# Shaping a nanobody against aminoglycoside N(6')-acetyltransferase type 1

The target is aminoglycoside N(6')-acetyltransferase type 1: MDGITKDSIKTAKLMKQLWPQLTDKEAIDEVKRYTNGKNTAIFTEVENDTIVGLALCSLRFDYVEGCKYSPVGFLEGIIVDEEYRLKDIAKNLCTKCEEWAKNKGCKEFASDCTLTNTNSIRFHLNIGFQEANRIIHFKKKL

The starting nanobody, numbered sequentially along its chain, is: EVQLVESGGGVVQPGGSLRLSCVASRIALSIYPMAWYRQTPGNQRDWLATILRHGSTYYADSVKGRFTVSRDNAKNTVYLQMNSLRPEDTALYYCRDSISDYWGQGTLVTVSS

Every structure and every effect on binding described here comes from computation, not from experiment.

## The CDR3 and CDR2 contacts

Does changing the binder's Ile99 to His improve predicted affinity, given that the isoleucine rests against target Arg33, Tyr34, Thr40, Ser58 and Glu76?

No, predicted affinity drops sharply, and the starting design remains the template, the best design so far. The mutant cannot be placed reliably, perhaps because a polar ring fits poorly where an aliphatic side chain sat.

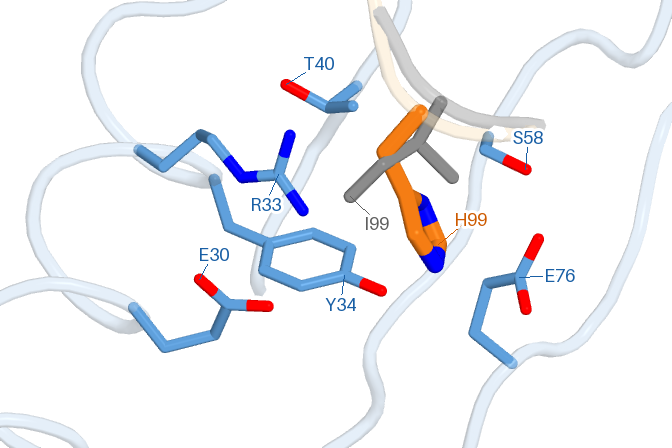
Ile99 to His, overlaid on the template's pose near target Tyr34 and Glu76, with the old side chain gray, the new one orange and target residues blue. In every panel, a dashed line is a polar contact in that particular model; the text goes by what most predictions agree on, which may be fewer bonds.

Binder Tyr58 lies against target Tyr63 and hydrogen-bonds to Glu65. Is modelled binding worse or better with Tyr58 to Asp?

Much worse, most likely. No convincing complex forms, and repulsion between the new carboxylate and target Glu65 is a plausible cause.

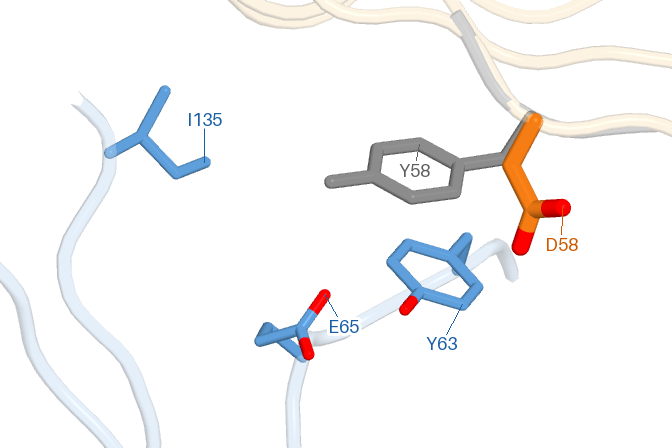
Tyr58 to Asp, overlaid on the template's pose near target Tyr63 and Glu65.

Binder Asp101 touches target Gly37 and Lys38, hydrogen-bonding to the latter's backbone. What does Asp101 to Ala do?

It severely erodes predicted binding, leaving the binder's position uncertain. Alanine's side chain cannot make that hydrogen bond, which may contribute.

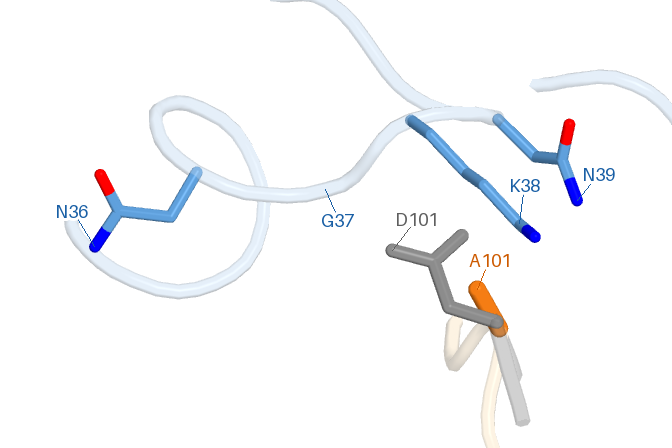
Asp101 to Ala, overlaid on the template's pose near target Gly37 and Lys38.

At that same contact with target Gly37 and Lys38, does Asp101 to Gln improve computed affinity?

No, computed affinity falls steeply, again without a dependable structure. Polarity alone seems insufficient, so aspartate's charge or short reach may matter.

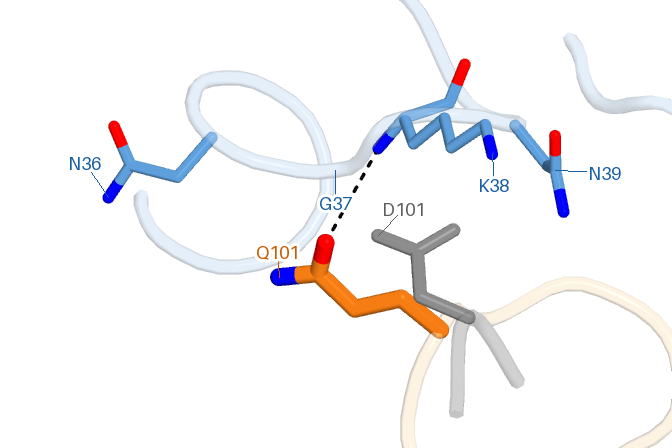
Asp101 to Gln beside target Gly37 and Lys38.

Binder Arg53 forms a salt bridge with target Asp112 near Arg60, while binder Tyr102 has no steady partner. Do Arg53 to Thr and Tyr102 to Phe together make matters worse or better?

Worse, the prediction says, and the mutant's placement is unclear. The missing salt bridge is a suspect, but neither change is tested alone.

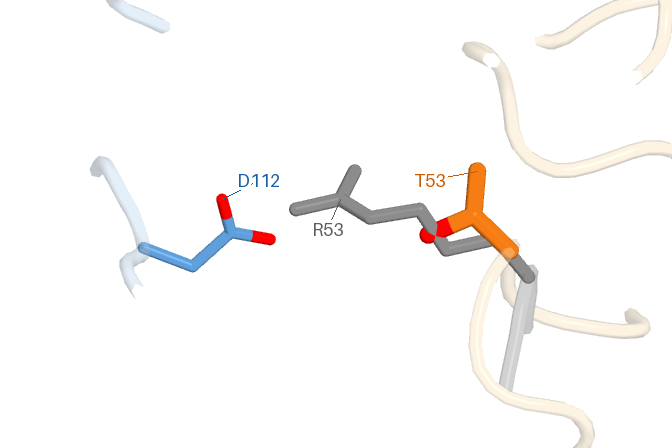
Arg53 to Thr near target Asp112.

## CDR1 and its neighbouring loops

Binder Ile31 leans on target Trp19 and Leu22, with binder Ile99 by target Tyr34 and binder Asp101 by target Lys38. What comes of combining Ile31 to Leu, Ile99 to Phe and Asp101 to Glu?

Expected binding weakens greatly, and no trustworthy pose emerges. Each change preserves hydrophobicity or charge, suggesting that shape matters at one or more of these sites.

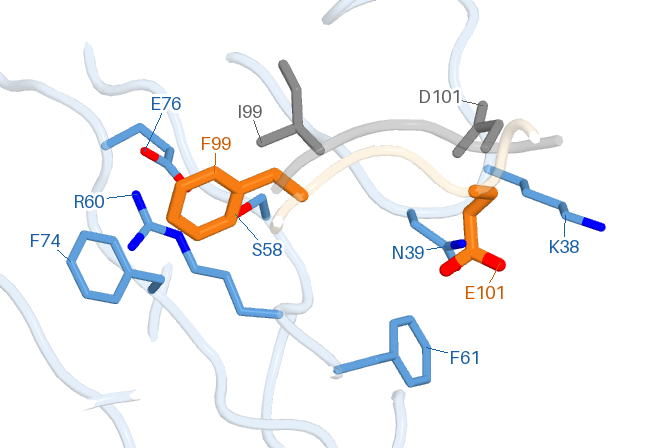
Ile99 to Phe and Asp101 to Glu, overlaid on the template's pose near target Lys38, Ser58 and Glu76.

Binder Tyr32 hydrogen-bonds to target Glu30 and Tyr34 and touches Glu76. Does Tyr32 to Arg improve predicted affinity?

Yes, predicted affinity improves, and this mutant becomes the template. Arg32 forms a salt bridge with target Glu30, which probably outweighs the nearby positive charge of target Arg33. Binder Arg26 and Ile27 now meet that arginine in place of binder Val2. Binder Ile31 also reaches target Glu30, while binder His54 leaves target His137.

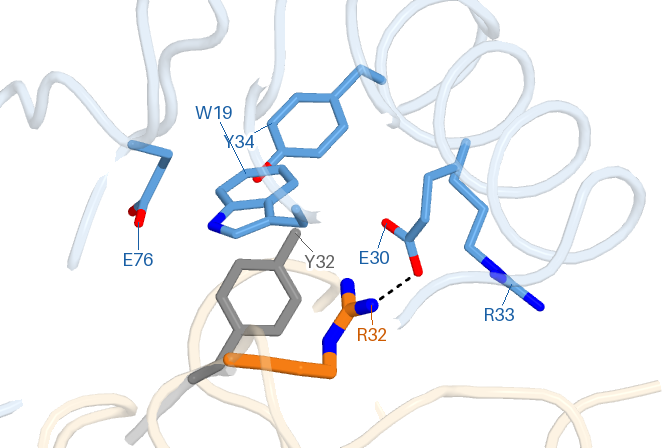
Tyr32 to Arg among target Glu30, Arg33 and Tyr34.

Binder Arg32 now pairs with target Glu30, and binder Leu52 grazes target Asp112. Is modelled binding worse or better with Arg32 to Leu plus Leu52 to Phe?

Far worse, most likely, with no settled pose. Leucine offers neither arginine's salt bridge nor tyrosine's hydrogen bonds, though the larger Phe52 could also be responsible.

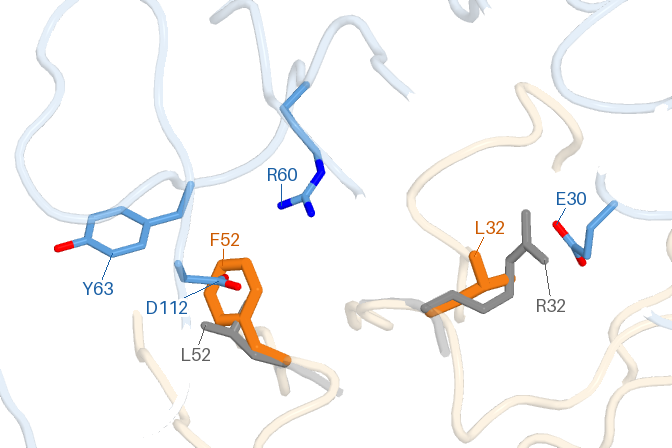
Arg32 to Leu and Leu52 to Phe, overlaid on the template's pose near target Glu30 and Asp112.

Binder Ala35 brushes target Asp62, and binder His54 rests on target Thr114. What is the effect of Ala35 to Lys with His54 to Leu?

The pair badly erodes computed binding, and the complex cannot be modelled with confidence. Crowding by the long lysine is one possibility, and loss of the polar histidine is another.

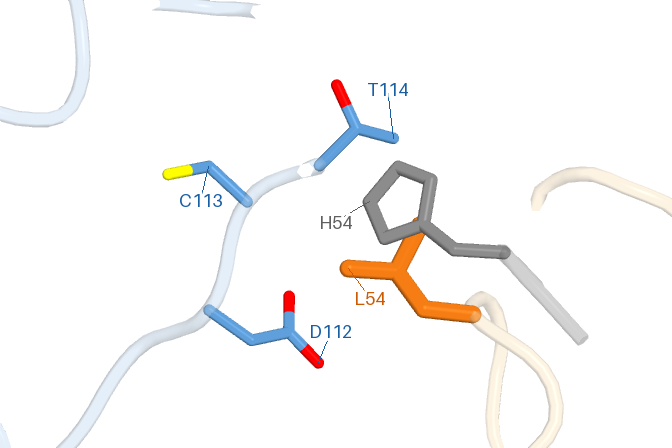
His54 to Leu beside target Asp112, Cys113 and Thr114.

## Around the target's Arg60 to Glu65 stretch

Binder Tyr58 sits against target Tyr63 and Glu65. Does Tyr58 to Val improve expected affinity?

No, expected affinity is about steady, and the template keeps tyrosine. Val58 still touches target Tyr63. The ring appears dispensable, so aspartate's earlier trouble may lie in its charge.

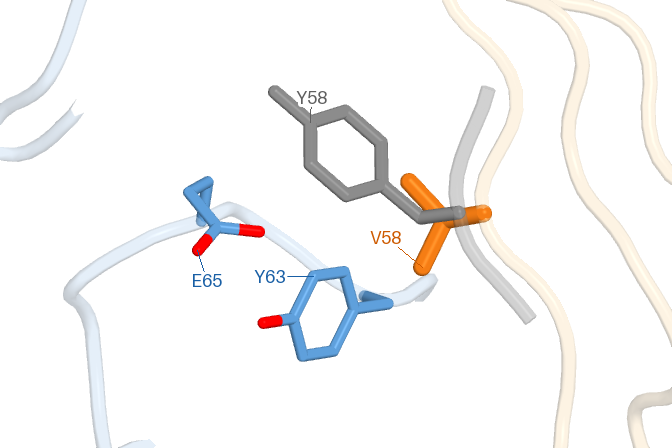
Tyr58 to Val beside target Tyr63 and Glu65.

Binder Ala35 only just reaches target Asp62. Is predicted binding worse or better with Ala35 to Arg?

Worse, most likely. Arg35 gains a salt bridge with target Asp62 but approaches target Arg60. Contacts shift elsewhere too, with binder Arg26 and Arg53 each losing a hydrogen bond. Repulsion and bulk may cost more than the new contacts return.

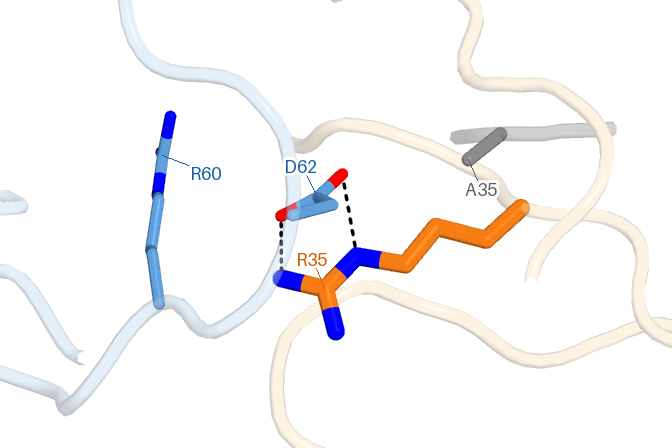
Ala35 to Arg near target Arg60 and Asp62.

Binder Arg26 makes a backbone hydrogen bond with target Arg33, binder Ser30 skims target Gln21, and binder Ser98 hydrogen-bonds to target Asp62. What do Arg26 to Ser, Ser30 to Arg and Ser98 to Asp do together?

They greatly weaken modelled binding, leaving no reliable contacts to inspect. Asp98 might repel target Asp62, although the other changes may share the blame.

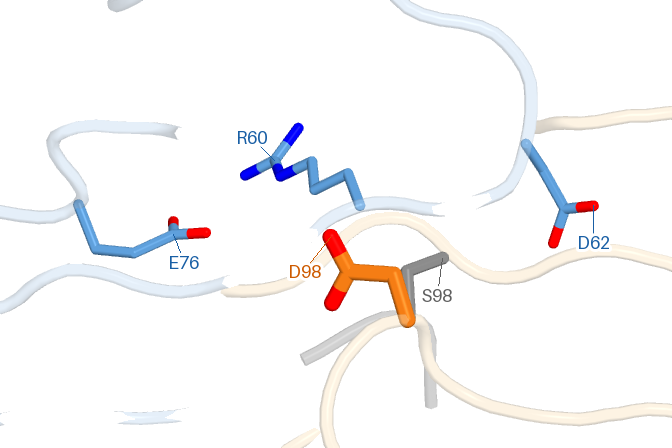
Ser98 to Asp near target Arg60, Asp62 and Glu76.

## Around the target's Arg33, Glu76 and His137

Binder Ser56 lightly touches target Ile135 and His137, while binder Ser100 and Tyr102 hardly reach target Arg33. Do Ser56 to Gly, Ser100 to Gln and Tyr102 to Trp improve computed affinity?

Yes, computed affinity rises, and all three enter the template. Gln100 and Trp102 both press against target Arg33, and Gln100 hydrogen-bonds to its backbone, although binder Ile27 loses contact with it. Gly56 just grazes target His137. The longer side chains around Arg33 plausibly help, but no single change can be credited.

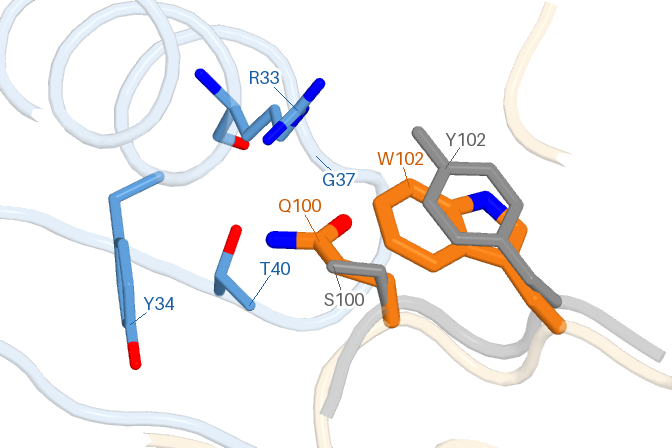
Ser100 to Gln and Tyr102 to Trp near target Arg33 and Tyr34.

Binder Arg53, still near target Arg60, now holds target Glu76 by a salt bridge and a hydrogen bond to its backbone. Binder Ser98 hydrogen-bonds to target Asp62. Is expected binding worse or better with Arg53 to Asn plus Ser98 to Leu?

Much worse, most likely, and no credible arrangement appears. Removing both a positive charge and a hydroxyl probably deprives two target acids of their partners.

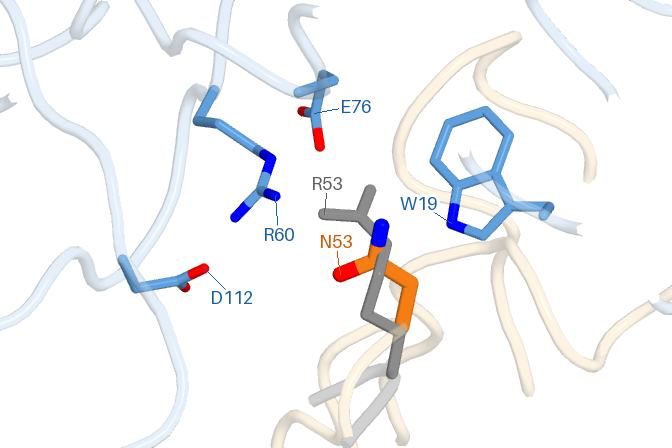
Arg53 to Asn near target Arg60, Glu76 and Asp112.

Binder Pro33 lies against target Arg60, while binder Ser98 and Gln100 hydrogen-bond to target Asp62 and Arg33, respectively. What follows from Pro33 to Glu, Ser98 to Ala and Gln100 to Ala?

They erode predicted binding. Glu33 forms a salt bridge with target Arg60 but sits near the like-charged target Asp112. Ala98 touches target Arg60, Ala100 scarcely reaches target Arg33, and binder Trp102 loses its contact there. Binder Arg53 pairs with Asp112 and leaves the backbone of target Glu76. The lost hydrogen bonds and packing may outweigh the new ion pairs.

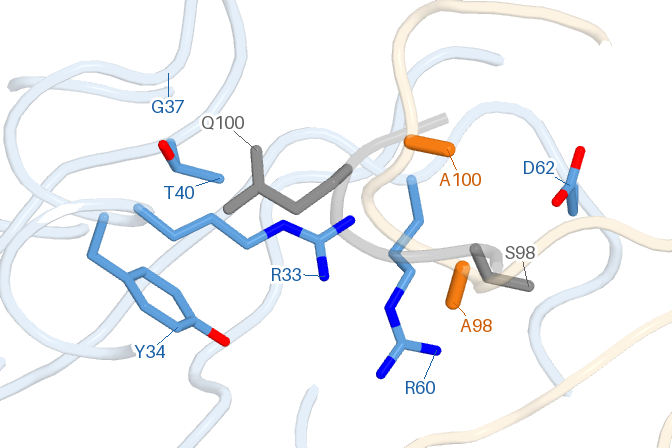
Ser98 to Ala and Gln100 to Ala near target Arg33, Arg60 and Asp62.

Binder Arg53 pairs with target Glu76, binder Thr57 skims target Ile135 and His137, and binder Tyr58 covers target Tyr63, Glu65 and Ile135. Do Arg53 to Val, Thr57 to Lys and Tyr58 to Asn improve modelled affinity?

No, modelled affinity drops. Val53 finds no steady partner and Lys57 only brushes target His137, while Asn58 touches target Tyr63 and hydrogen-bonds to Glu65. Losing the arginine is a likely contributor, though it is not isolated here.

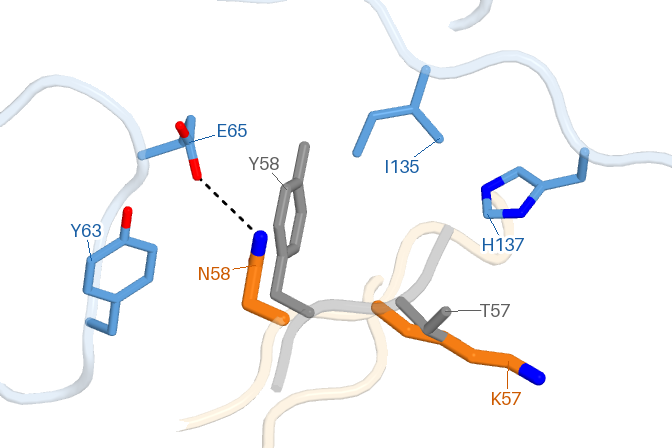
Thr57 to Lys and Tyr58 to Asn near target Tyr63, Glu65 and His137.

## The CDR1 edge and the base of CDR3

Binder Ala28 makes glancing contact with target Leu22 and Glu26, and binder Arg96 forms a salt bridge with target Asp62. Is computed binding worse or better with Ala28 to Val plus Arg96 to Lys?

Better, most likely, and both join the template. Val28 settles against target Leu22 and Glu26, while Lys96 keeps the salt bridge. Added nonpolar contact could explain the gain, but so could a better fit of the lysine.

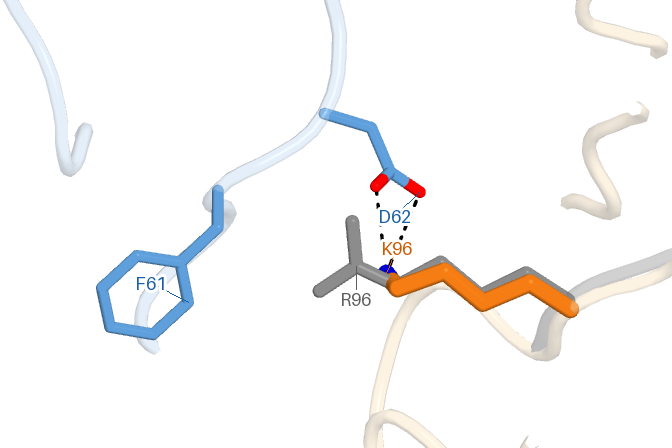
Arg96 to Lys beside target Phe61 and Asp62.

Binder Lys96 pairs with target Asp62, and binder Ile99 nestles against target Tyr34 and Glu76. What do Lys96 to Arg and Ile99 to Val do?

They leave predicted binding about as is, so the template stands. Both new residues keep those contacts, suggesting that these close substitutes are tolerated, although opposing effects could cancel.

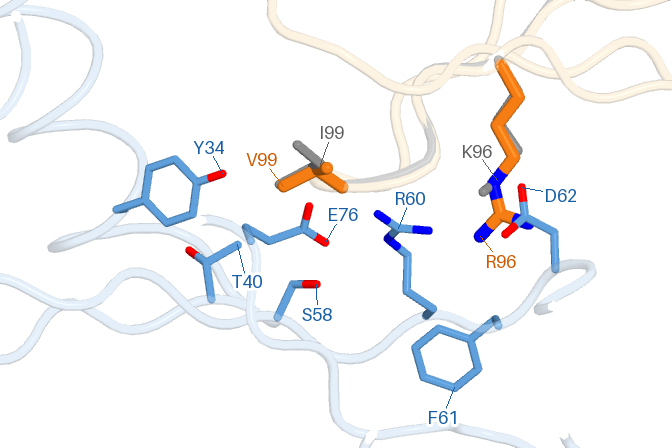
Lys96 to Arg and Ile99 to Val near target Tyr34, Asp62 and Glu76.

## The whole interface

The best design carries Ala28 to Val, Tyr32 to Arg, Ser56 to Gly, Arg96 to Lys, Ser100 to Gln and Tyr102 to Trp. It is predicted to bind far better than the start, in a confidently modelled complex.

Its sequence is: EVQLVESGGGVVQPGGSLRLSCVASRIVLSIRPMAWYRQTPGNQRDWLATILRHGGTYYADSVKGRFTVSRDNAKNTVYLQMNSLRPEDTALYYCKDSIQDWWGQGTLVTVSS

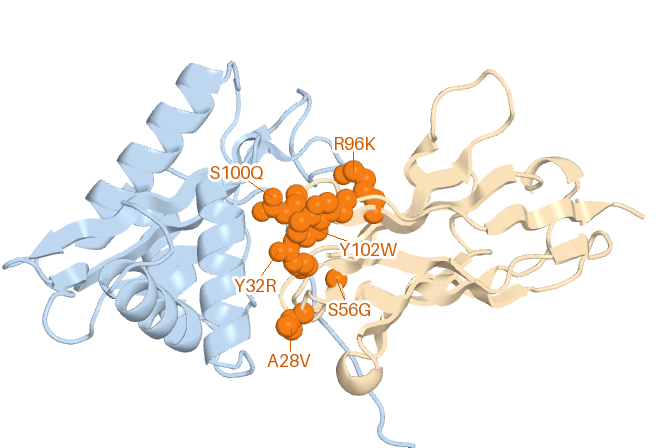
The final complex, with the target pale blue, the binder pale orange and side chains that differ from the start as orange spheres.

What does this target want from a binder?

The predictions favor positive side chains facing its acids: binder Arg32 at target Glu30, binder Arg53 at target Glu76, and lysine or arginine at binder position 96 against target Asp62. That aspartate also takes hydrogen bonds from binder Tyr37 and Ser98.

They also favor branched aliphatic residues at binder positions 28 and 31 around target Leu22, and at 99 against target Tyr34. Binder Gln100 and Trp102 cover target Arg33, while tyrosine or valine serves at binder position 58. Several of these preferences rest on changes made together.

The predictions argue against histidine at binder position 99, aspartate at 58, long positive side chains at 35, and new ion pairs that come at the expense of existing hydrogen bonds. They favor keeping binder Asp101, although its final position, near the like-charged target Asp62, does not explain why.